# A minibinder for a Gordonia START domain protein

The starting design is a three-helix minibinder of 73 residues, set against the coenzyme Q-binding protein COQ10 START domain-containing protein from Gordonia.

Target sequence: MGEVRHEAVIGAPREAVFSYVDDYRNVPEYMFGVGRFTPTTEVTHGQDSEFETAIRVGPKELTSTVRCTEWIDGQLIRLESVKGFGADTAWTFADGDEPGTTVLRVVFGYTLPGGLAGKVLGGLIGPFAEQGVKHTEAKIRAAVED

Starting design: SEEDEKKVAEAIKAIQKAVKKIFKEVKDPEEAVDKMAKAAIKEIKKVLPEISEELIDYVYAFFKLYVKLERNN

Predicted starting complex, target first:
């Protein structure tokens, strides 16, 4: 089990940042490594909505299904893997110190195999996941800031 | 254990060295991913001789994302 945390102050109102991140159609645009993010439930928003995400590796496609397990309007979005490779994301949103700004926090979790192989992969993935989260934050920033 | 930690650190270092060299020398993204994944699997086999198809898929997926991120920076 690996985890990366990141926090940034975004120069946009909390509601604007939340609405951008909360829209499943935007996920492939801002979240590094996500090729598609497609509803698998009739509920496409908020608590208990589910989405299929995939990474194409040559002719193969590695899939995961995530469920929104916690949703608080304007404050929190939690997605947890329920099928396929394990990747969890929790977003939190708070008003920044300056008017019209947001403190955006993300906790990204990923499942590793146990034993020595998992420790090797964790050592490779950890620094890369930190770069990926920073890239994701930069994409969100670009989309919501003037 | 200390010996297990040393094996892991050596594997990580060897993989990172191979990946850096391959990234610099191999321009085709698909070829780079293939070579990086093969180098990583070789080093992982030193600490886990029998590796699953799932682990292989993870290694290839990781390097696909790695090459995409590093080429776009």
């Amino acid at each position: 089990m690996g985890e990366v945390r990141h926090e940034a102050v975004i120069g946009a109102p909390r509601e604007a940042v939340f609405s951008y991140v909360d829209d499943y159609r935007n996920v492939p645009e801002y979240m590094f490594g996500v090729g598609r993010f497609t509803p698998t439930t009739e509920v496409t928003h908020g608590q208990d909505s589910e989405f299929e995400t995939a990474i194409r590796v040559g002719p193969k496609e590695l899939t995961s299904t995530v469920r929104c397990t916690e949703w608080i309007d304007g404050q929190l979005i939690r997605l947890e893997s329920v099928k396929g490779f394990g990747a969890d994301t929790a977003w939190t949103f708070a008003d920044g110190d300056e008017p019209g700004t947001t403190v955006l926090r993300v906790v990204f979790g990923y499942t590793l195999p146990g034993g020595l192989a998992g420790k090797v992969l964790g050592g490779l993935i950890g620094p890369f996941a930190e770069q990926g989260v920073k890239h994701t934050e930069a994409k969100i920033r670009a989309a919501v800031e003037d | 254990s200390e010996e297990d930690e040393k094996k892991v650190a050596e594997a990580i270092k060897a993989i990172q060295k191979a990946v850096k060299k391959i990234f610099k020398e191999v321009k085709d993204p698909e070829e780079a991913v293939d070579k990086m994944a093969k180098a990583a699997i070789k080093e992982i086999k030193k600490v886990l001789p029998e590796i699953s198809e799932e682990l292989i898929d993870y290694v290839y997926a990781f390097f696909k994302l790695y090459v995409k991120l590093e080429r776009n920076n």

Binder helices 1 and 2 lie along a target helix at Leu116, Ala117, Val120 and Leu124. Helix 3 covers target Phe128 and reaches the target's Phe32 loop and strand residues from Ile55 to Leu62.

The structures and binding outcomes here are all predictions, with no measurements behind them. Every replacement is in the binder, and each mutant is compared with the parent, the best design so far.

## Helices 1 and 3

Would you expect Leu69 to Ile to help this binder engage the target? No, it is predicted to hinder engagement. Leucine touches target Phe32, Phe128, Gln131 and His135, while isoleucine keeps only the phenylalanines. Branching closer to the backbone probably suits this site less well.

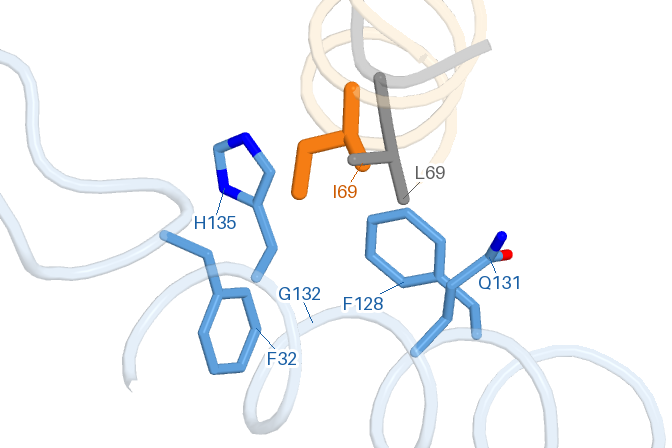
Leu69 to Ile near target Phe32, Phe128, Gln131 and His135, with the old side chain gray, the new one orange and target residues blue. These views use one predicted model apiece and draw its polar contacts as dashes; the description keeps to bonds found in a majority of the models.

Is the Ile15 to Trp mutant a stronger binder? No, it is computed to be weaker. Isoleucine rests on target Leu124, and the tryptophan cannot be placed reliably. The ring may be too bulky, though no contacts confirm this.

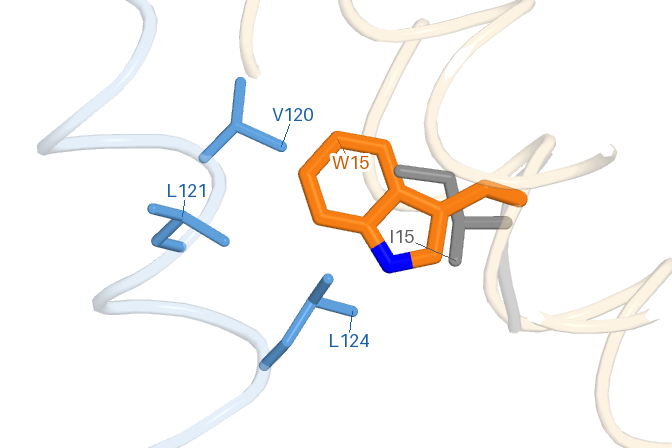
Ile15 to Trp, laid onto the parent's pose, beside target Val120, Leu121 and Leu124.

What is the net effect of changing Lys64 to Ser? A predicted gain in binding, so this mutant becomes the parent. Lysine lies against target Arg56 and hydrogen-bonds to its backbone, whereas serine only grazes target Arg56, Val57 and Gly58. These reduced contacts do not explain the gain.

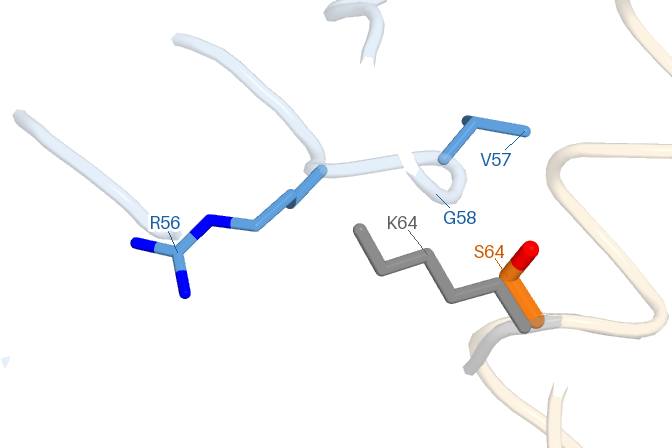
Lys64 to Ser beside target Arg56, Val57 and Gly58.

Is binding impaired by Val8 to Trp? Yes, modelled binding is severely impaired. Valine nestles among target Leu116, Lys119 and Val120. The tryptophan's position is uncertain, but so large a ring plausibly crowds the two helices apart.

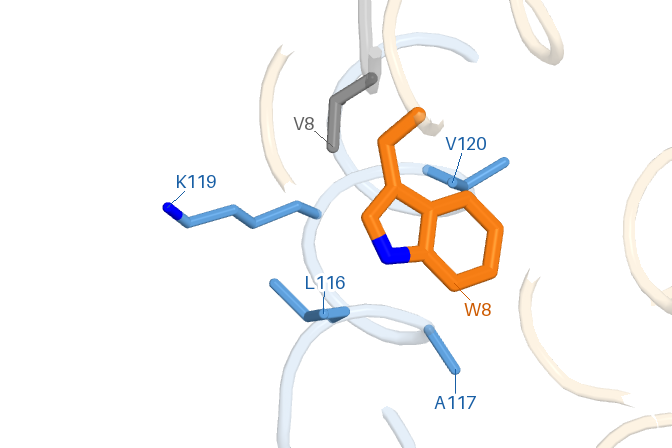
Val8 to Trp near target Leu116, Lys119 and Val120.

Do Asp4 to Phe, Val47 to Leu, Leu65 to Gln and Tyr66 to Val together leave affinity intact? No, predicted affinity drops sharply. Phe4 adds target Lys119 to its contacts, while Leu47 largely loses touch with target Leu116. Gln65 still meets target Ile55 and Phe128, and Val66 still meets that same ring. A polar amide among hydrophobic neighbours may be costly, but no single replacement can be blamed.

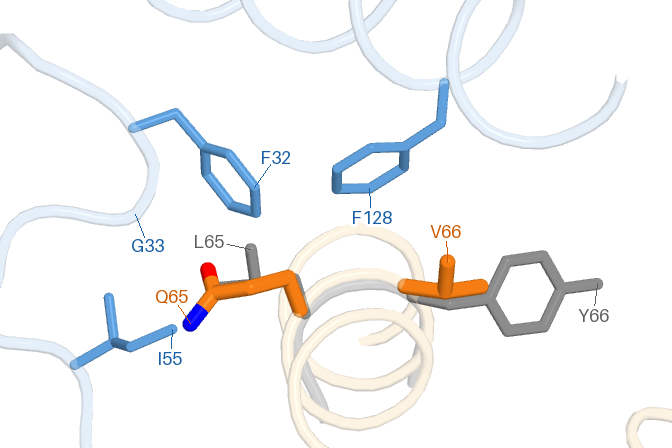
Leu65 to Gln and Tyr66 to Val near target Phe32, Ile55 and Phe128.

Would you expect Leu69 to Gly to help engagement? No, it is expected to hinder it greatly. Glycine merely brushes target Phe32 and gives up target Phe128, Gln131 and His135. Removing the side chain probably leaves this patch uncovered and may loosen the binder's helix.

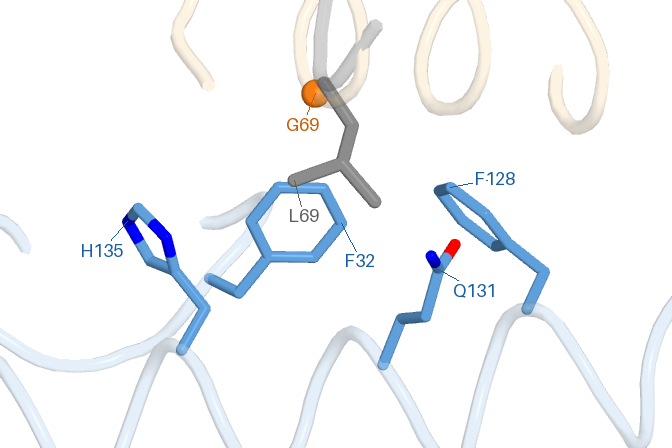
Leu69 to Gly beside target Phe32, Phe128, Gln131 and His135.

Does combining Val8 to Phe, Ile12 to His, Tyr60 to Arg and Leu69 to Val give a stronger binder? No, the prediction is for a much weaker one. In the parent, Val8 and Ile12 share target Val120, Tyr60 skims target Val57, and Leu69 covers the aromatic patch. The mutant has no dependable binding geometry, so the cause stays open, although other replacements at positions 8 and 69 also fare poorly.

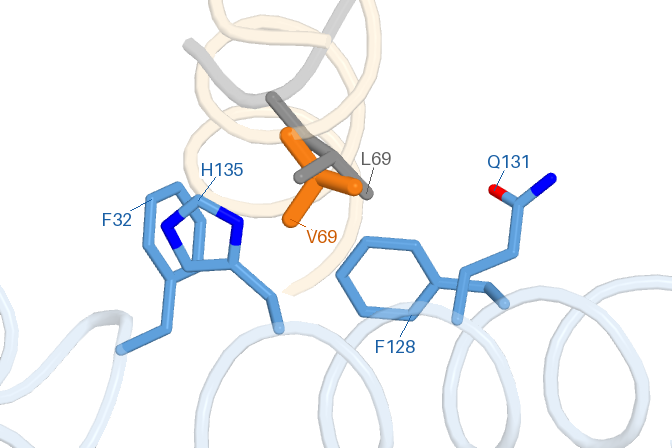
Leu69 to Val beside target Phe32, Phe128, Gln131 and His135.

## Along the target's helical face

What is the net effect of Asp4 to Ser? Essentially none on computed binding, and the parent stays. Aspartate leans on target Leu116, which serine scarcely reaches, suggesting that this contact contributes little.

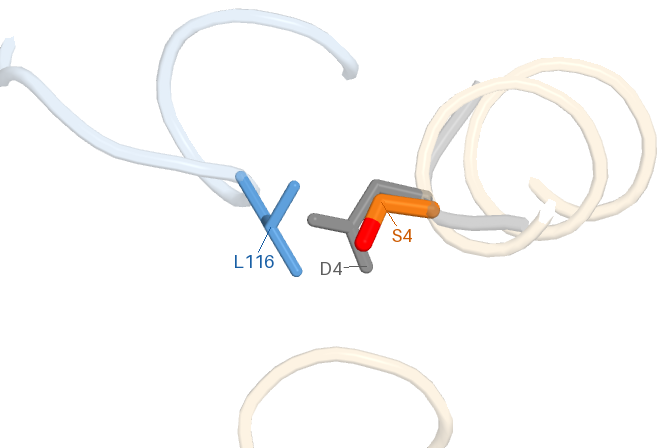
Asp4 to Ser beside target Leu116.

Is binding impaired by Ile12 to Lys, Lys13 to Val, Leu55 to Phe and Glu70 to Lys together? No, predicted binding is preserved. Lys12 keeps target Val120 and adds target Gly123, while position 13 makes no lasting contact either way. Phe55 extends leucine's contact with target Ala117 to target Pro113 and Leu121. Lys70 hydrogen-bonds to target Gln131, which glutamate only grazes. The added contacts bring no overall advantage, and the set is not carried forward.

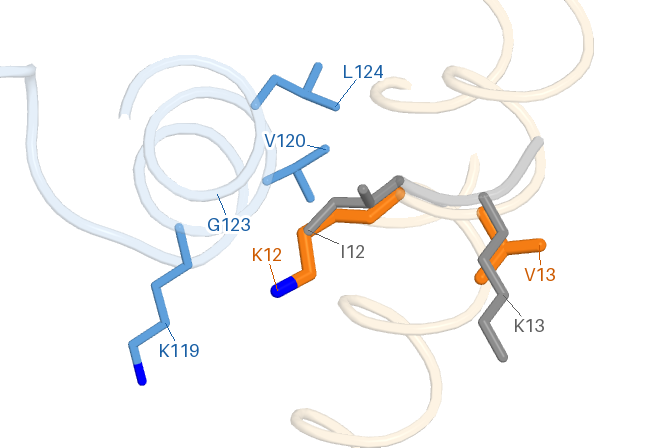
Ile12 to Lys and Lys13 to Val, with target Lys119, Val120, Gly123 and Leu124.

Does Tyr66 to His leave affinity intact? No, modelled affinity drops. Tyrosine lies against target Phe128, but histidine hardly meets it. The smaller, more polar ring probably covers this hydrophobic surface less well.

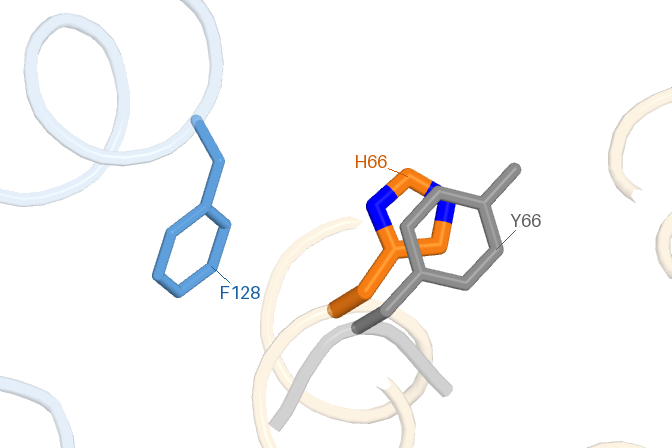
Tyr66 to His beside target Phe128.

Would you expect Gln16 to Arg, Glu30 to Asp, Leu48 to Gln and Leu55 to Phe together to help engagement? Yes, they are predicted to help greatly, and all four enter the parent. Where Gln16 only skims target Leu124, Arg16 hydrogen-bonds to the backbone of target Gly123. In the binder's loop, Gln48 keeps leucine's contact with target Ala117 and adds hydrogen bonds to the backbone of target Leu116 and Ala117. Backbone groups near a helix end often lack partners, which may suit an amide here.

Phe55 again spans target Pro113, Ala117 and Leu121, and binder Phe62 also gains that leucine. Position 30 has no persistent contact before or after. No replacement earns the credit alone, and Phe55 also appears in the earlier neutral combination.

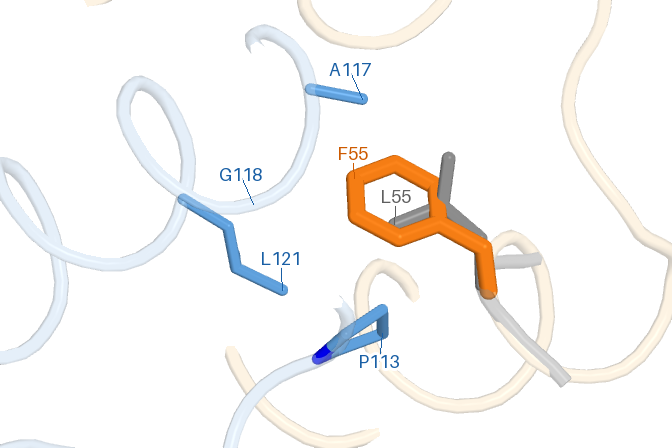
Leu55 to Phe near target Pro113, Ala117 and Leu121.

## The aromatic patch and its neighbours

Is the Leu69 to Phe mutant a stronger binder? Yes, it is computed to be stronger and becomes the parent. Both side chains touch target Phe32, Phe128, Gln131 and His135. With the partners unchanged, the likely benefit is a broad ring fitting better among aromatic neighbours, consistent with the losses for isoleucine and glycine, which cover less of the patch.

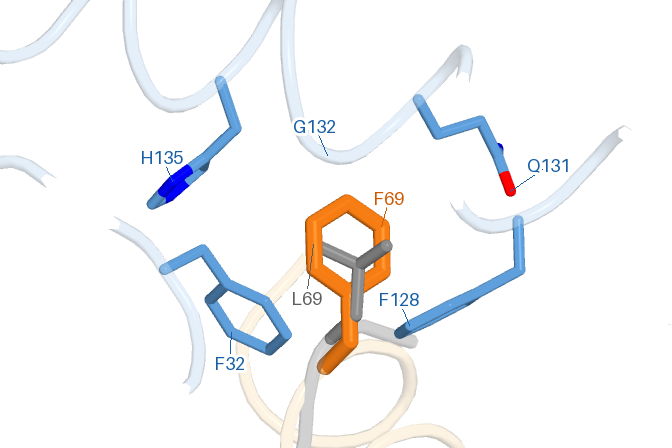
Leu69 to Phe beside target Phe32, Phe128, Gln131 and His135.

What is the net effect of Arg16 to Leu? Predicted binding is about the same, so arginine stays. The hydrogen bond to the backbone of target Gly123 gives way to hydrophobic contact with target Leu124. One may offset the other, or neither may matter much.

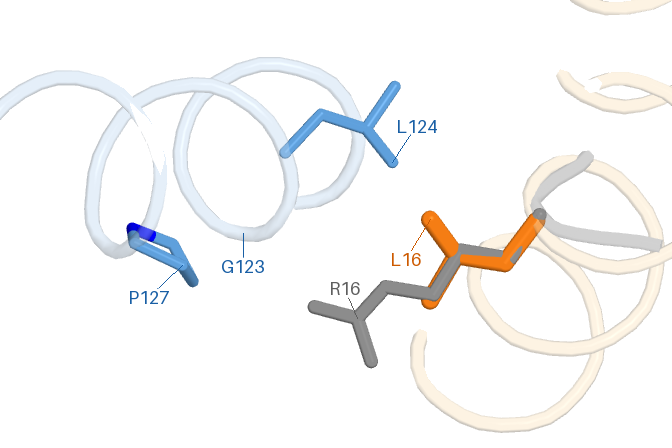
Arg16 to Leu near target Gly123, Leu124 and Pro127.

Is binding impaired by Phe62 to His? No, modelled binding is preserved, though the parent keeps phenylalanine. Histidine loses target Leu121 but retains target Leu124, Ile125 and Phe128. A ring that maintains those contacts seems sufficient.

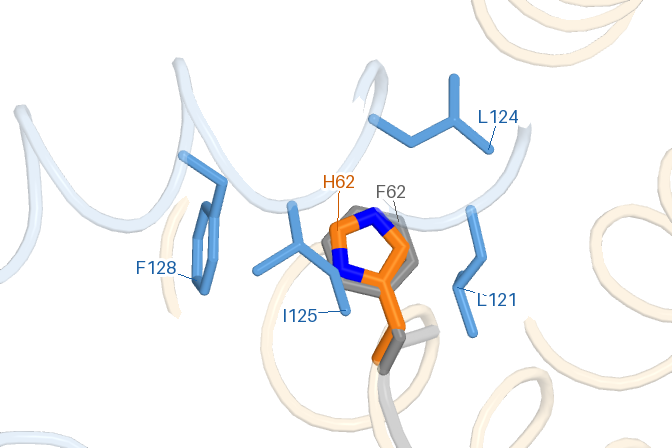
Phe62 to His among target Leu121, Leu124, Ile125 and Phe128.

## The target's strands and the interface rim

Does Ala61 to Ile leave affinity intact? No, computed affinity falls. Alanine lightly touches target Ile55, Val57 and Leu62. Isoleucine presses against target Leu62 and Phe85, while binder Tyr58 loses its contact with that leucine. The extra bulk may disturb its neighbour's packing.

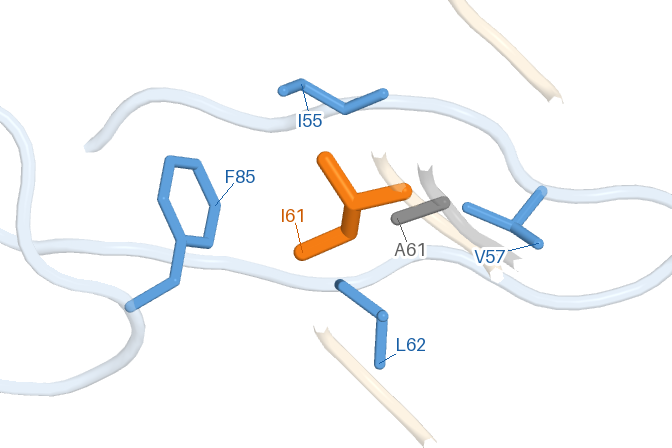
Ala61 to Ile near target Ile55, Val57, Leu62 and Phe85.

Would you expect Leu65 to Ala to help engagement? No, it is predicted to hinder it severely. Leucine bridges target Gly33, Ile55 and Phe128, whereas alanine reaches only the last of these. The short side chain probably leaves a gap where the target's loop, strand and helix meet.

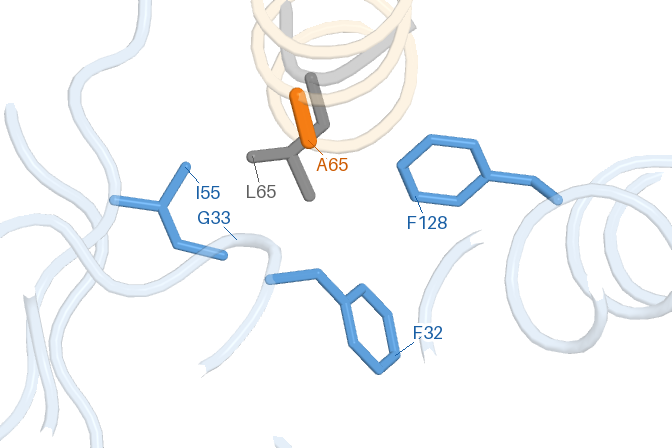
Leu65 to Ala near target Phe32, Gly33, Ile55 and Phe128.

Is the Asp4 to Val mutant a stronger binder? No, it is expected to bind about as well, and aspartate stays. Both residues rest on target Leu116. As with serine, removing the charge seems to matter little at this rim position.

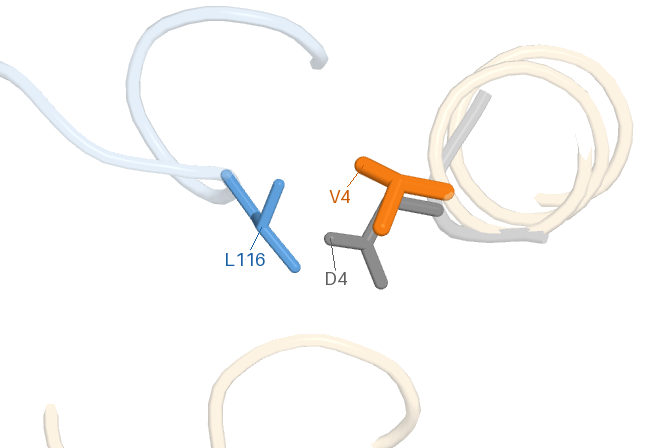
Asp4 to Val beside target Leu116.

## What this target wants from a binder

The best design carries Gln16 to Arg, Glu30 to Asp, Leu48 to Gln, Leu55 to Phe, Lys64 to Ser and Leu69 to Phe. It is predicted to bind far better than the starting design, with a confidently modelled interface.

Final design: SEEDEKKVAEAIKAIRKAVKKIFKEVKDPDEAVDKMAKAAIKEIKKVQPEISEEFIDYVYAFFSLYVKFERNN

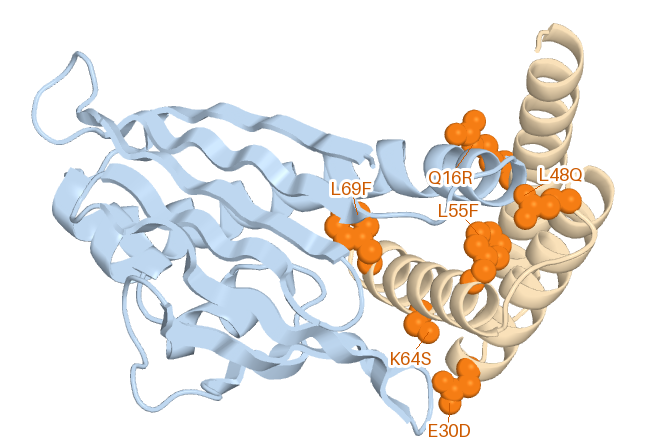
The final complex, with the target pale blue, the binder pale orange and side chains that differ from the start as orange spheres.

The predictions favor hydrophobic cover around target Phe128, supplied by binder helix 3: leucine at 65, tyrosine at 66 and phenylalanine at 69. They disfavor shrinking these side chains, while position 62 accepts either phenylalanine or histidine. Facing the target's strands, they prefer small residues, with alanine over isoleucine at binder position 61 and serine over lysine at 64.

Along the target helix, they favor binder Arg16, Gln48 and Phe55 as a set, introduced with Asp30, combining backbone hydrogen bonds with hydrophobic packing. Leucine serves about as well at 16, and position 4 tolerates serine or valine. At binder positions 8 and 15, the predictions favor keeping valine and isoleucine and avoiding the bulk of tryptophan.